Scientist: A glutamine on our target, a bacterial DUF1330 domain-containing protein, sits where a loop enters a helix, and both chains of our antibody Fv reach it.

The target is MSKAYWVVRVSVKDEQGYPEYLAAAGAAFKQFGAKFIVRGGKFDLMEGSARERNVVVEFKDRTTAFACYESPEYRAAKAIRQKYADADLIIIDGAAD

The starting Fv is VH: QVQLVQSGAEVKKPGSSVKVSCKASGGDDFLYALSWVRQAPGQGLEWMGWINTEEGKPNYAQKFQGRVIITADESSNTAYMELNSLKSEDTAVYYCAKYVYVVVKPPLPMTVQLKEIWGQGTMVTVSS VL: DIVLTQTPLSLPVSLGDQASISCRSSQSLLNSNGITRLHWYLQKPGQSPKLLIYKVSNRQSGVPDRFSGSGSGTDFTLKISRVEAEDLGVYFCSQLTQSSTTTFGAGTKLELK

Modelled complex:
């Protein structure tokens, strides 16, 4: 069973408010055993376009990654995020090992 | 509980610099804005700037632009404020303060509350 | 820059009185996202400021319900329904912009008559 990932590209519009989302999302991530692989790290734009903040969150499997996203806890966090940031979020399967 | 512990009082001569430290303890996890605020004796509060401690990106009040350097070291959970070219008017208590969003009673329904933690203050006296 | 004007600068009271402190902003504090970051602090002698009320009307955990905040736009009020001895000190309002610029009012000293 392969791991699954949230790959999230974020433009923060309210720097004072965004940490509220991070706290709420962190609680949801802890509930679902999520692990940050990339958390707003420095990046270089090599081709195309990018948003200013990039995040990769690892989950045990695809079922768990979707369960976190659909959970009441993350839905509450998402409502907070949408006040403070624009985001592109995908859930993607990890490579088979 | 999150606590902010600042470095001790300092006496400085005009024209010199001071670097005040602010150490966070108590399991502080990421992405908190940390501000520096000063208070001259008998005066009100004056904001100096803040830093996004995750990204290491500071923002300064216009009055202090060019004289203040705010940095953070995540490995030691310590932030720093350095003020250069000191004048007698810089005599003040310097505070660090941190916004903390706390998830309270986290199952359903989730509640997120703002909590703000202040350091104990660092007295900086500038005199010849 | 946004200026916050507090009135009164000194507020003498008897214990048990109702107290009311005003904070007026030079421009609206309503952000484009509908948020107003107007906060209230209490500073007792020799202590750091302590947050009481954030975003106009939300009490920080542990703040008694005798404290209430209200207002919108440019006009904000902190009320204490029944002043107790531990409420004495200097009250500051503050505002934060979406870009994190912060301004403080000059303070209101709540003191015994």
């Amino acid at each position: 069973m392969s791991k699954a990932y949230w790959v999230v590209r974020v433009s923060v519009k309210d720097e004072q408010g965004y940490p509220e989302y991070l706290a709420a999302a962190g609680a949801a991530f802890k509930q679902f055993g999520a692990k940050f692989i990339v958390r707003g790290g420095k990046f270089d734009l090599m081709e195309g376009s990018a948003r200013e903040r990039n995040v990769v969150v690892e989950f045990k499997d695809r079922t768990t990654a979707f369960a976190c996203y659909e959970s009441p806890e993350y839905r509450a966090a998402k409502a907070i995020r949408q006040k403070y940031a624009d985001a592109d979020l995908i859930i993607i399967d990890g490579a088979a090992d | 509980q999150v606590q902010l512990v600042q470095s001790g009082a300092e006496v400085k001569k005009p024209g010199s610099s001071v670097k005040v430290s602010c150490k966070a303890s108590g399991g502080d996890d990421f992405l908190y804005a940390l501000s520096w605020v000063r208070q001259a004796p008998g005066q009100g509060l004056e904001w100096m700037g803040w830093i996004n401690t995750e990204e290491g990106k500071p923002n300064y009040a216009q009055k202090f632009q060019g004289r203040v350097i705010i940095t953070a070291d995540e490995s030691s959970n310590t932030a720093y404020m350095e003020l250069n070219s000191l004048k007698s008017e810089d005599t003040a208590v310097y505070y660090c303060a941190k916004y903390v969003y706390v998830v309270v009673k986290p199952p359903l329904p989730m509640t997120v509350q703002l909590k703000e933690i202040w350091g104990q203050g660092t007295m900086v006296t500038v005199s010849s | 820059d946004i200026v916050l004007t507090q009135t009164p600068l000194s507020l003498p009271v008897s214990l048990g009185d109702q107290a009311s402190i005003s904070c007026r902003s030079s421009q609206s504090l309503l952000n484009s996202n509908g948020i107003t970051r107007l906060h209230w602090y209490l500073q007792k002698p020799g202590q750091s400021p302590k947050l009481l009320i954030y975003k106009v009307s939300n009490r920080q955990s542990g703040v008694p319900d005798r404290f209430s905040g209200s207002g919108s736009g440019t006009d904000f009020t902190l009320k204490i329904s029944r002043v107790e001895a531990e409420d004495l000190g200097v009250y500051f309002c503050s505002q934060l912009t979406q870009s994190s610029t912060t301004t403080f009012g000059a303070g209101t000293k709540l003191e015994l008559k």

Colleague: That is target Q16, numbering each chain sequentially. Contact partners will be target residues unless I name an antibody chain. Every structure and binding outcome here is predicted, with no measurements behind it.

Scientist: The first mutant has heavy-chain Y99R and Y101F with light-chain L96V. Y99 grazes Q16, L96 rests against it, and Y101 hydrogen-bonds to its backbone while covering P19 and E20. Is binding worse?

Colleague: No, it is predicted to be better, and this becomes the template. R99 hydrogen-bonds to Q16, perhaps offsetting the bond lost with the tyrosine hydroxyl. F101 and V96 keep their packing. No single replacement can be credited.

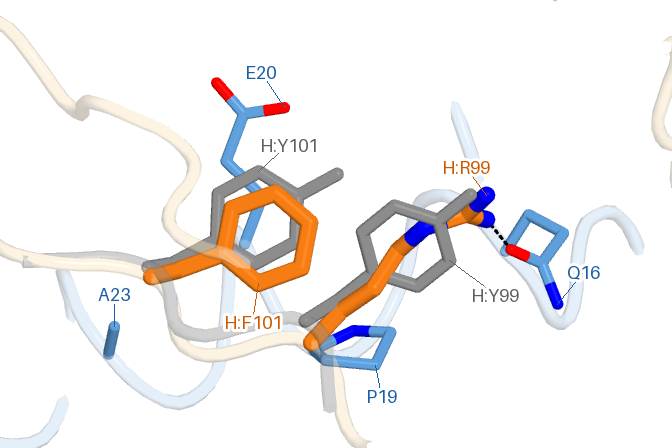
Heavy-chain Y101F and Y99R near target Q16, P19 and E20, with old side chains gray, new ones orange and the target blue. Here and below, any dashes link polar atoms that lie close in one sampled model; a bond that most other predictions lack is treated as absent in the text.

Scientist: Heavy-chain F30S, F101L and L108V: keep or toss? F30 touches L22, F101 covers P19 and E20, and L108 meets P72 and E73.

Colleague: Toss; predicted binding worsens. L101 still packs, but S30 and V108 lose contact, probably because they are too short.

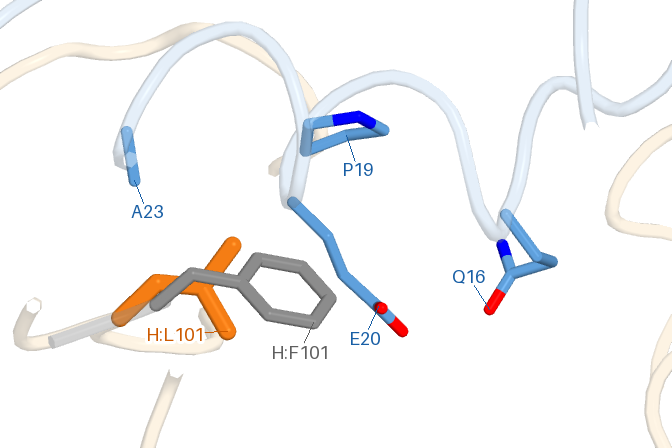
Heavy-chain F101L beside target P19, E20 and A23.

Scientist: Imagine heavy-chain E54L with light-chain K55R and S100A. E54 forms salt bridges with R39 and R53, K55 has no steady partner, and S100 hydrogen-bonds to Q16. How would affinity compare?

Colleague: Lower than the template's, as modelled. L54 finds L22 and R55 pairs with E20, but that apparently cannot repay losing the arginine bridges and serine's hydrogen bond.

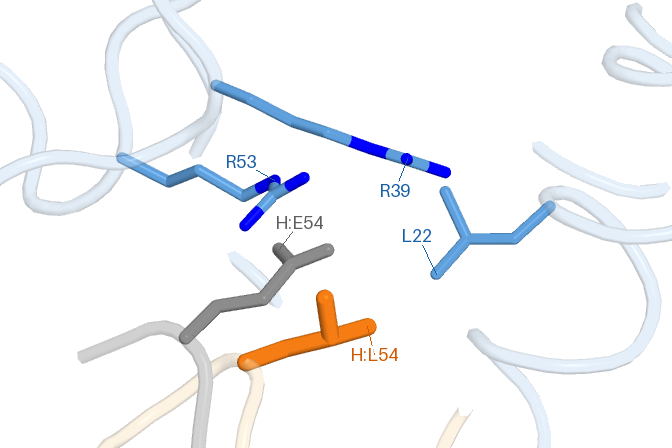
Heavy-chain E54L near target L22, R39 and R53.

Scientist: Take heavy-chain L108F with light-chain K55W and V96D, where L108 meets P72 and E73, K55 is free and V96 touches Q16. Is binding predicted to be stronger?

Colleague: No, it appears far weaker. F108 keeps only P72, and W55 makes little contact. Heavy-chain R99 loses its bond to Q16, perhaps disturbed by the charge D96 brings alongside.

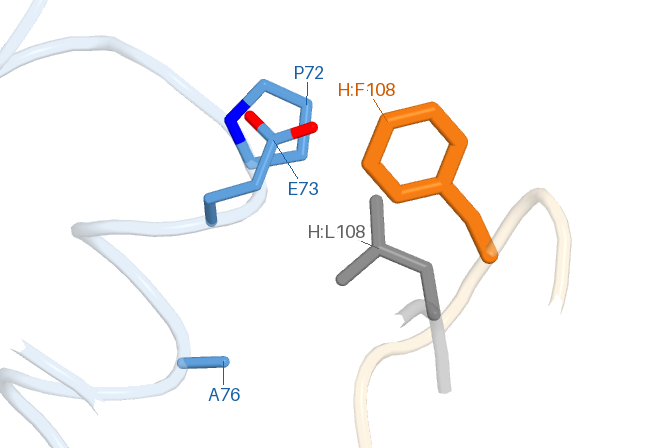
Heavy-chain L108F near target P72, E73 and A76.

Scientist: Tell me what heavy-chain R99K and V103R with light-chain N33D and R37Y do. R99 bonds to Q16, V103 lies on A23 and A27, N33 hydrogen-bonds to D14, and R37 bridges to D14 while touching Q16.

Colleague: They lower predicted affinity sharply. No reliable complex emerges, so new contacts are unknown. Removing a positive charge and adding a negative one beside D14 is a plausible cause.

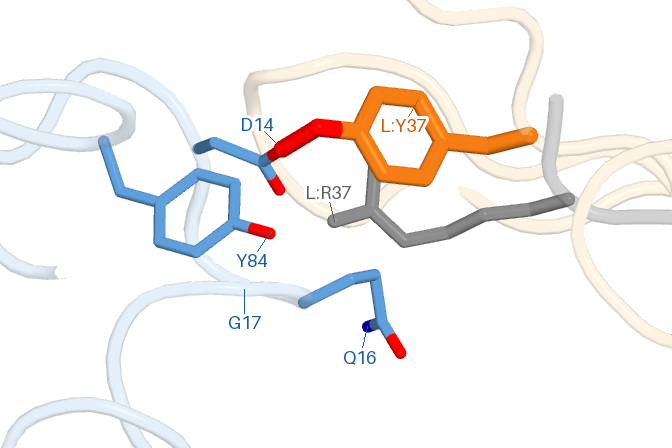
Light-chain R37Y near target D14, Q16 and Y84.

Scientist: Which way does affinity move with heavy-chain R99K, F101A and V112A? R99 holds Q16, F101 covers P19 and E20, and V112 touches E20.

Colleague: Downward, in the prediction. K99 keeps the charge but loses the hydrogen bond, and the alanines give up the packing on P19 and E20, likely leaving that helix poorly covered.

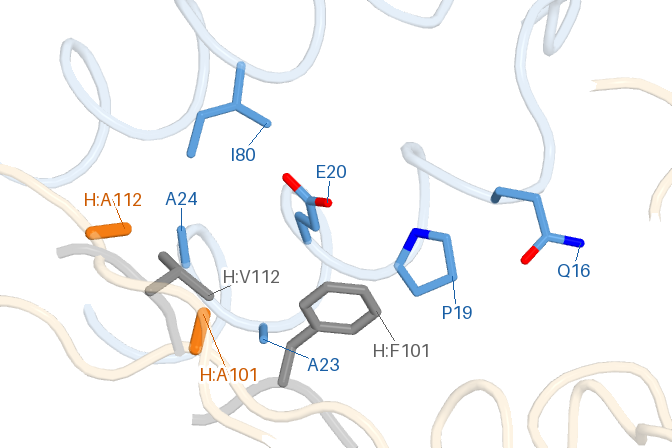
Heavy-chain F101A and V112A near target P19, E20, A23 and A24.

Scientist: Consider heavy-chain Y32P, E54D and F101V. Y32 bonds to E15 and touches P19 and L22, E54 bridges R39 and R53, and F101 covers P19 and E20. Is this mutant worse?

Colleague: Yes, far worse by prediction. The antibody shifts: P32 lands on L22 and A23, V101 slides to A23 and A24, and D54 bridges only R53. Heavy-chain R99 leaves Q16, so the shift probably costs more than it gains.

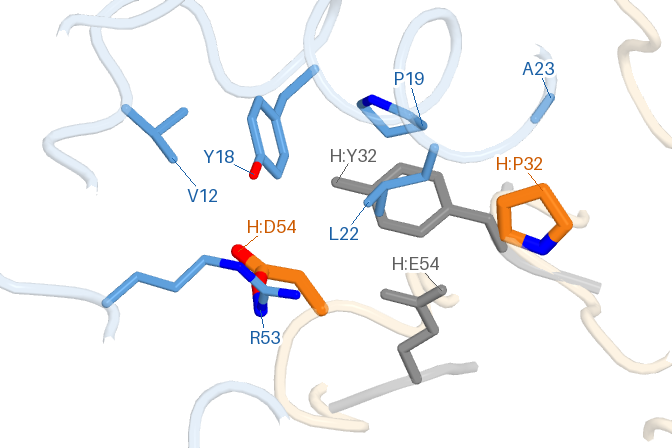
Heavy-chain E54D and Y32P near target L22, A23 and R53, with the old binder overlaid on the new pose.

Scientist: Keep or toss heavy-chain V103T with light-chain R37I and T97K? V103 lies on A23 and A27, R37 pairs with D14, and T97 skims Q16.

Colleague: Toss; predicted binding worsens greatly, with no trustworthy placement of the antibody. Isoleucine cannot pair with D14, and threonine brings a hydroxyl to a nonpolar patch. Either could contribute.

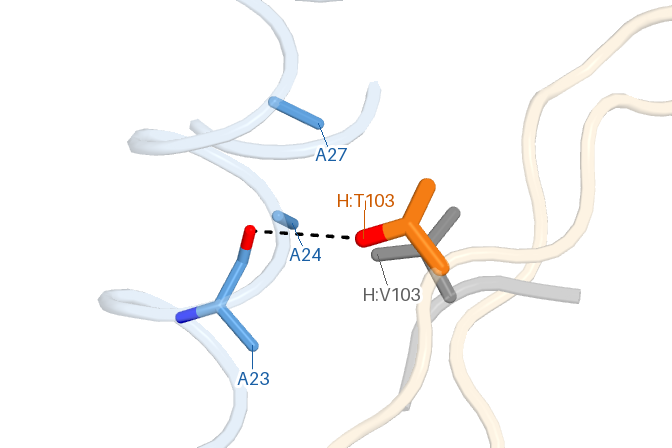
Heavy-chain V103T near target A23, A24 and A27.

Scientist: Suppose heavy-chain E54Q and R99L join light-chain R37H. The originals hold the R39–R53 pair, Q16 and D14, respectively. How does affinity compare?

Colleague: It is computed to be lower. Q54 and L99 make only glancing contacts. H37 hydrogen-bonds to D14, perhaps a partial substitute for the salt bridge.

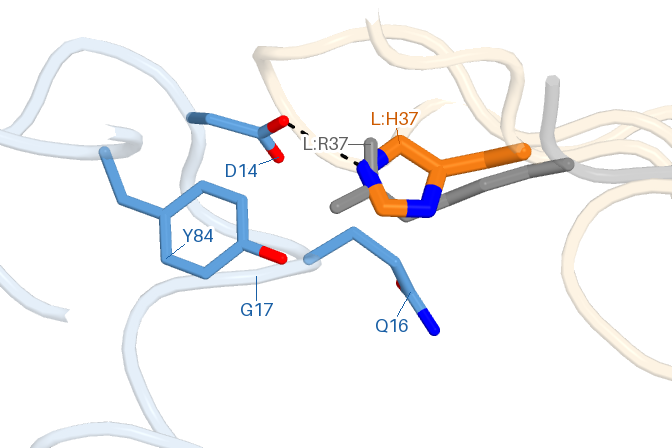
Light-chain R37H near target D14 and Q16.

Scientist: Now heavy-chain E54D, F101V and M110A with light-chain Q98S. E54 bridges the arginines, F101 covers P19 and E20, M110 touches A24 and A76, and Q98 meets D14 and the E15 backbone. Stronger?

Colleague: No, it is predicted to be weaker. D54 keeps both bridges, but A110 and S98 hardly engage. The antibody shifts again, with V101 toward A23 and A24, suggesting that bulkier side chains help seat it.

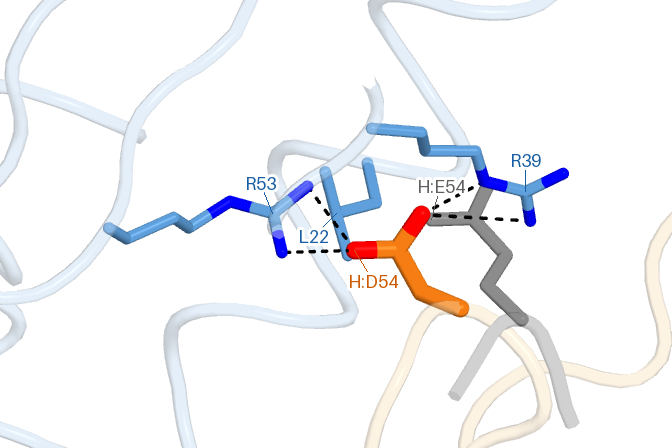
Heavy-chain E54D near target R39 and R53, with the old binder overlaid on the new pose.

Scientist: What do heavy-chain F101L, V103F and V112I with light-chain T97E do? F101 covers P19 and E20, V103 spans A23 and A27, V112 touches E20, and T97 skims Q16.

Colleague: They lower modelled affinity. L101 loses P19, F103 loses A27, and I112 and E97 only brush the target. Shape seems to matter here beyond hydrophobicity.

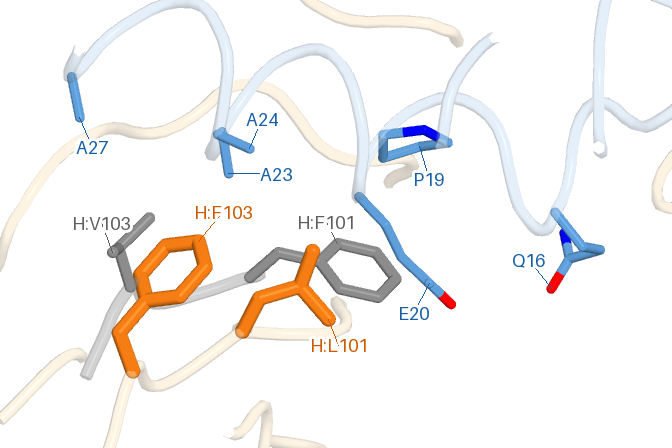
Heavy-chain F101L and V103F near target P19, E20, A23 and A27.

Scientist: Where does affinity go with heavy-chain F30V, R99L and V103M? The originals contact L22, Q16 and the A23–A27 patch, respectively.

Colleague: The prediction is downward. V30 scarcely reaches L22, and M103 trades A27 for A24. Leucine cannot hydrogen-bond to Q16 through its side chain, which probably adds to the loss.

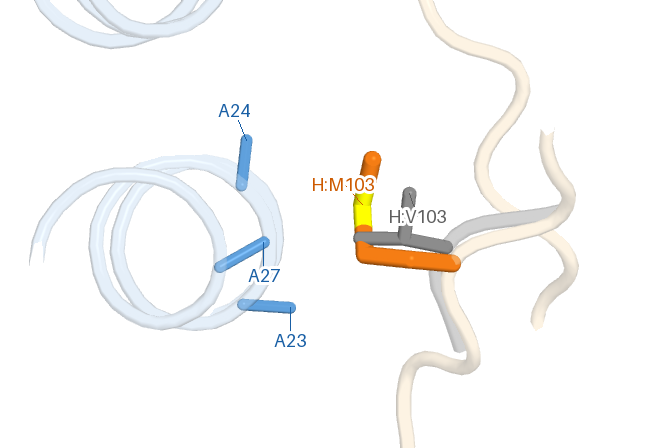
Heavy-chain V103M near target A23, A24 and A27.

Scientist: Is heavy-chain A33L, N52K and F101Y with light-chain I35V worse? A33 has no steady partner, N52 grazes E15, F101 covers P19 and E20, and I35 touches Y84.

Colleague: No, it is predicted to be equivalent, and the template stays. L33 meets E15 and P19, K52 bridges to E15, and Y101 bonds to the Q16 backbone. Looser contact from V35, and heavy-chain M110 leaving A76, may cancel those gains.

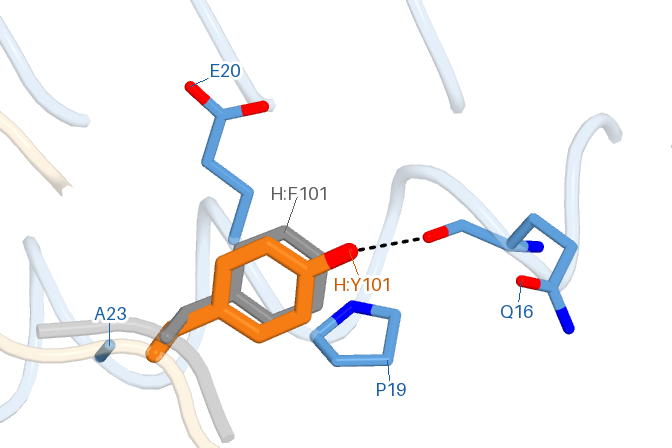
Heavy-chain F101Y near target Q16, P19 and E20.

Scientist: Heavy-chain M110Y with light-chain R37I and T97L: keep or toss? M110 touches A24 and A76, R37 pairs with D14, and T97 skims Q16.

Colleague: Toss; modelled binding is much worse. Y110 moves to E73, L97 loses contact, and I37 hardly reaches D14. Light-chain Q98 also lets go of D14 and E15, so the grip on that loop probably loosens.

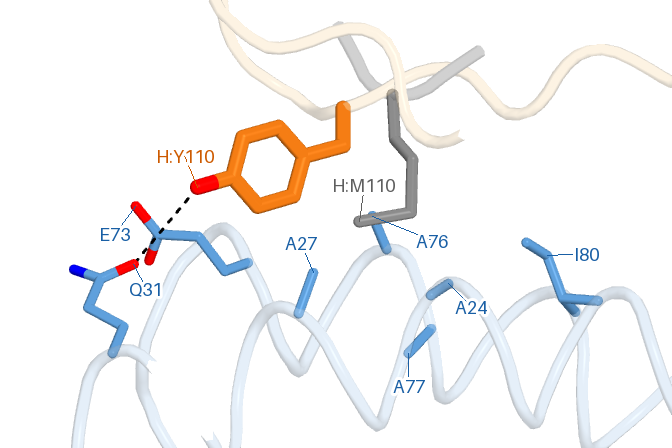
Heavy-chain M110Y near target A24, E73 and A76.

Scientist: Picture light-chain I35Y, R37E, Q98N and S100Y. I35 touches Y84, while the others hold the D14–Q16 loop. How would that compare?

Colleague: Far lower predicted affinity. Y35 meets K83 and Y84, but N98 disengages and Y100 loses the hydrogen bond to Q16. E37 sits close to D14, and the like charges probably repel.

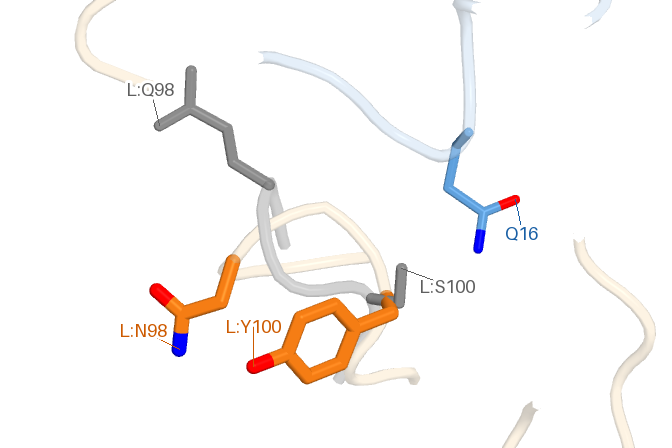
Light-chain Q98N and S100Y near target Q16, with the old binder overlaid on the new pose.

Scientist: Take heavy-chain Y32D, E55L and G56R with light-chain I35V. Y32 contacts E15, P19 and L22, E55 bridges to R53, G56 is free, and I35 touches Y84. Is binding stronger?

Colleague: Yes, it is predicted to be stronger, making this the template. D32 loses contact, but L55 nestles against V12, E15 and Y18, R56 bonds to the G40 backbone, and V35 touches K83 and Y84. Heavy-chain E54 adds a backbone hydrogen bond to R53. The new packing and bonds plausibly outweigh the losses, though no replacement is isolated.

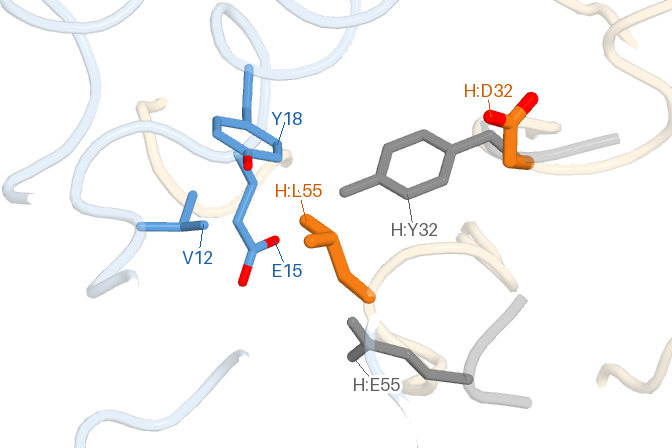
Heavy-chain E55L and Y32D near target V12, E15 and Y18, with the old binder overlaid on the new pose.

Scientist: Tell me about heavy-chain E54R with light-chain N31S, V35Y and S100D. E54 bridges the arginines, N31 grazes D14, V35 touches K83 and Y84, and S100 bonds to E15 and Q16.

Colleague: They lower computed affinity greatly. R54 faces R53, a likely repulsion. D100 loses serine's hydrogen bonds, S31 disengages, and Y35 keeps only Y84.

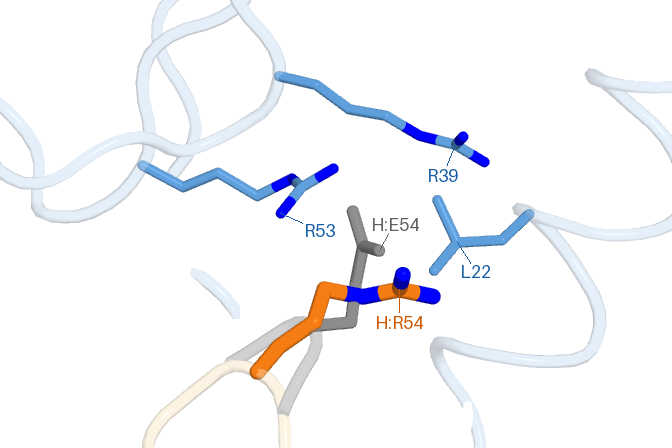
Heavy-chain E54R near target R39 and R53.

Scientist: Which direction with heavy-chain E54Q and F101W plus light-chain K55E and S99H? E54 bridges the arginines, F101 covers P19 and E20, K55 now pairs with E20, and S99 grazes E15.

Colleague: Predicted affinity stays about level, so the template stands. Q54 hydrogen-bonds to R53, W101 keeps the packing, H99 barely engages and E55 loses E20. The contacts do not explain why shedding salt bridges costs so little.

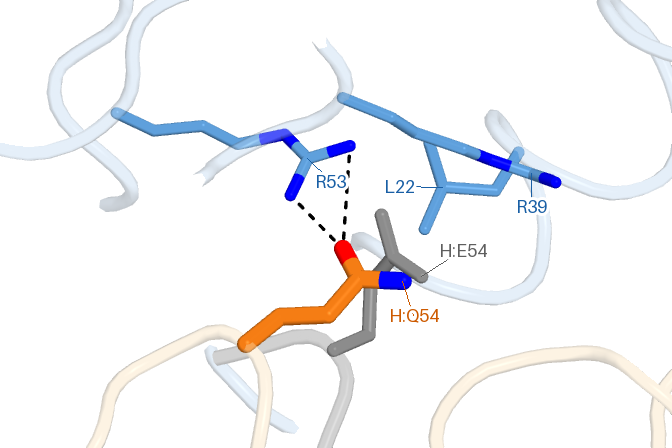
Heavy-chain E54Q near target L22, R39 and R53.

Scientist: Which design is best overall?

Colleague: The one with heavy-chain Y32D, E55L, G56R, Y99R and Y101F plus light-chain I35V and L96V. It is predicted to bind far better than the start, with moderate confidence in the interface.

Its sequence is VH: QVQLVQSGAEVKKPGSSVKVSCKASGGDDFLDALSWVRQAPGQGLEWMGWINTELRKPNYAQKFQGRVIITADESSNTAYMELNSLKSEDTAVYYCAKRVFVVVKPPLPMTVQLKEIWGQGTMVTVSS VL: DIVLTQTPLSLPVSLGDQASISCRSSQSLLNSNGVTRLHWYLQKPGQSPKLLIYKVSNRQSGVPDRFSGSGSGTDFTLKISRVEAEDLGVYFCSQVTQSSTTTFGAGTKLELK

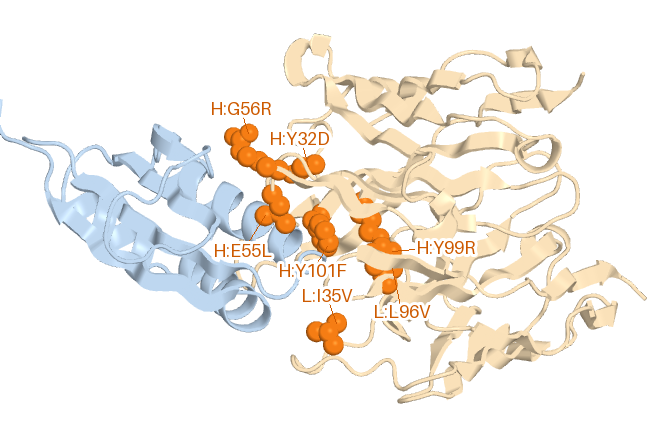
The final complex, with the target pale blue, the binder pale orange and side chains that differ from the start as orange spheres.

Scientist: So what does this target want?

Colleague: The predictions favor polar partners for its D14–Q16 loop: arginine at light-chain 37 and heavy-chain 99, with light-chain Q98 and S100. On the adjoining helix, they favor an aromatic at heavy-chain 101 over P19 and E20, and compact valines at heavy-chain 103 and 112. Near R39 and R53, they favor glutamate at heavy-chain 54, though glutamine can be tolerated, followed by leucine at 55 against V12 and Y18 and arginine at 56 reaching G40.

Since replacements come in groups, these preferences are inferences. The predictions argue against acids facing D14, positive charge facing R53, and shrinking the hydrophobic side chains that cover the helices.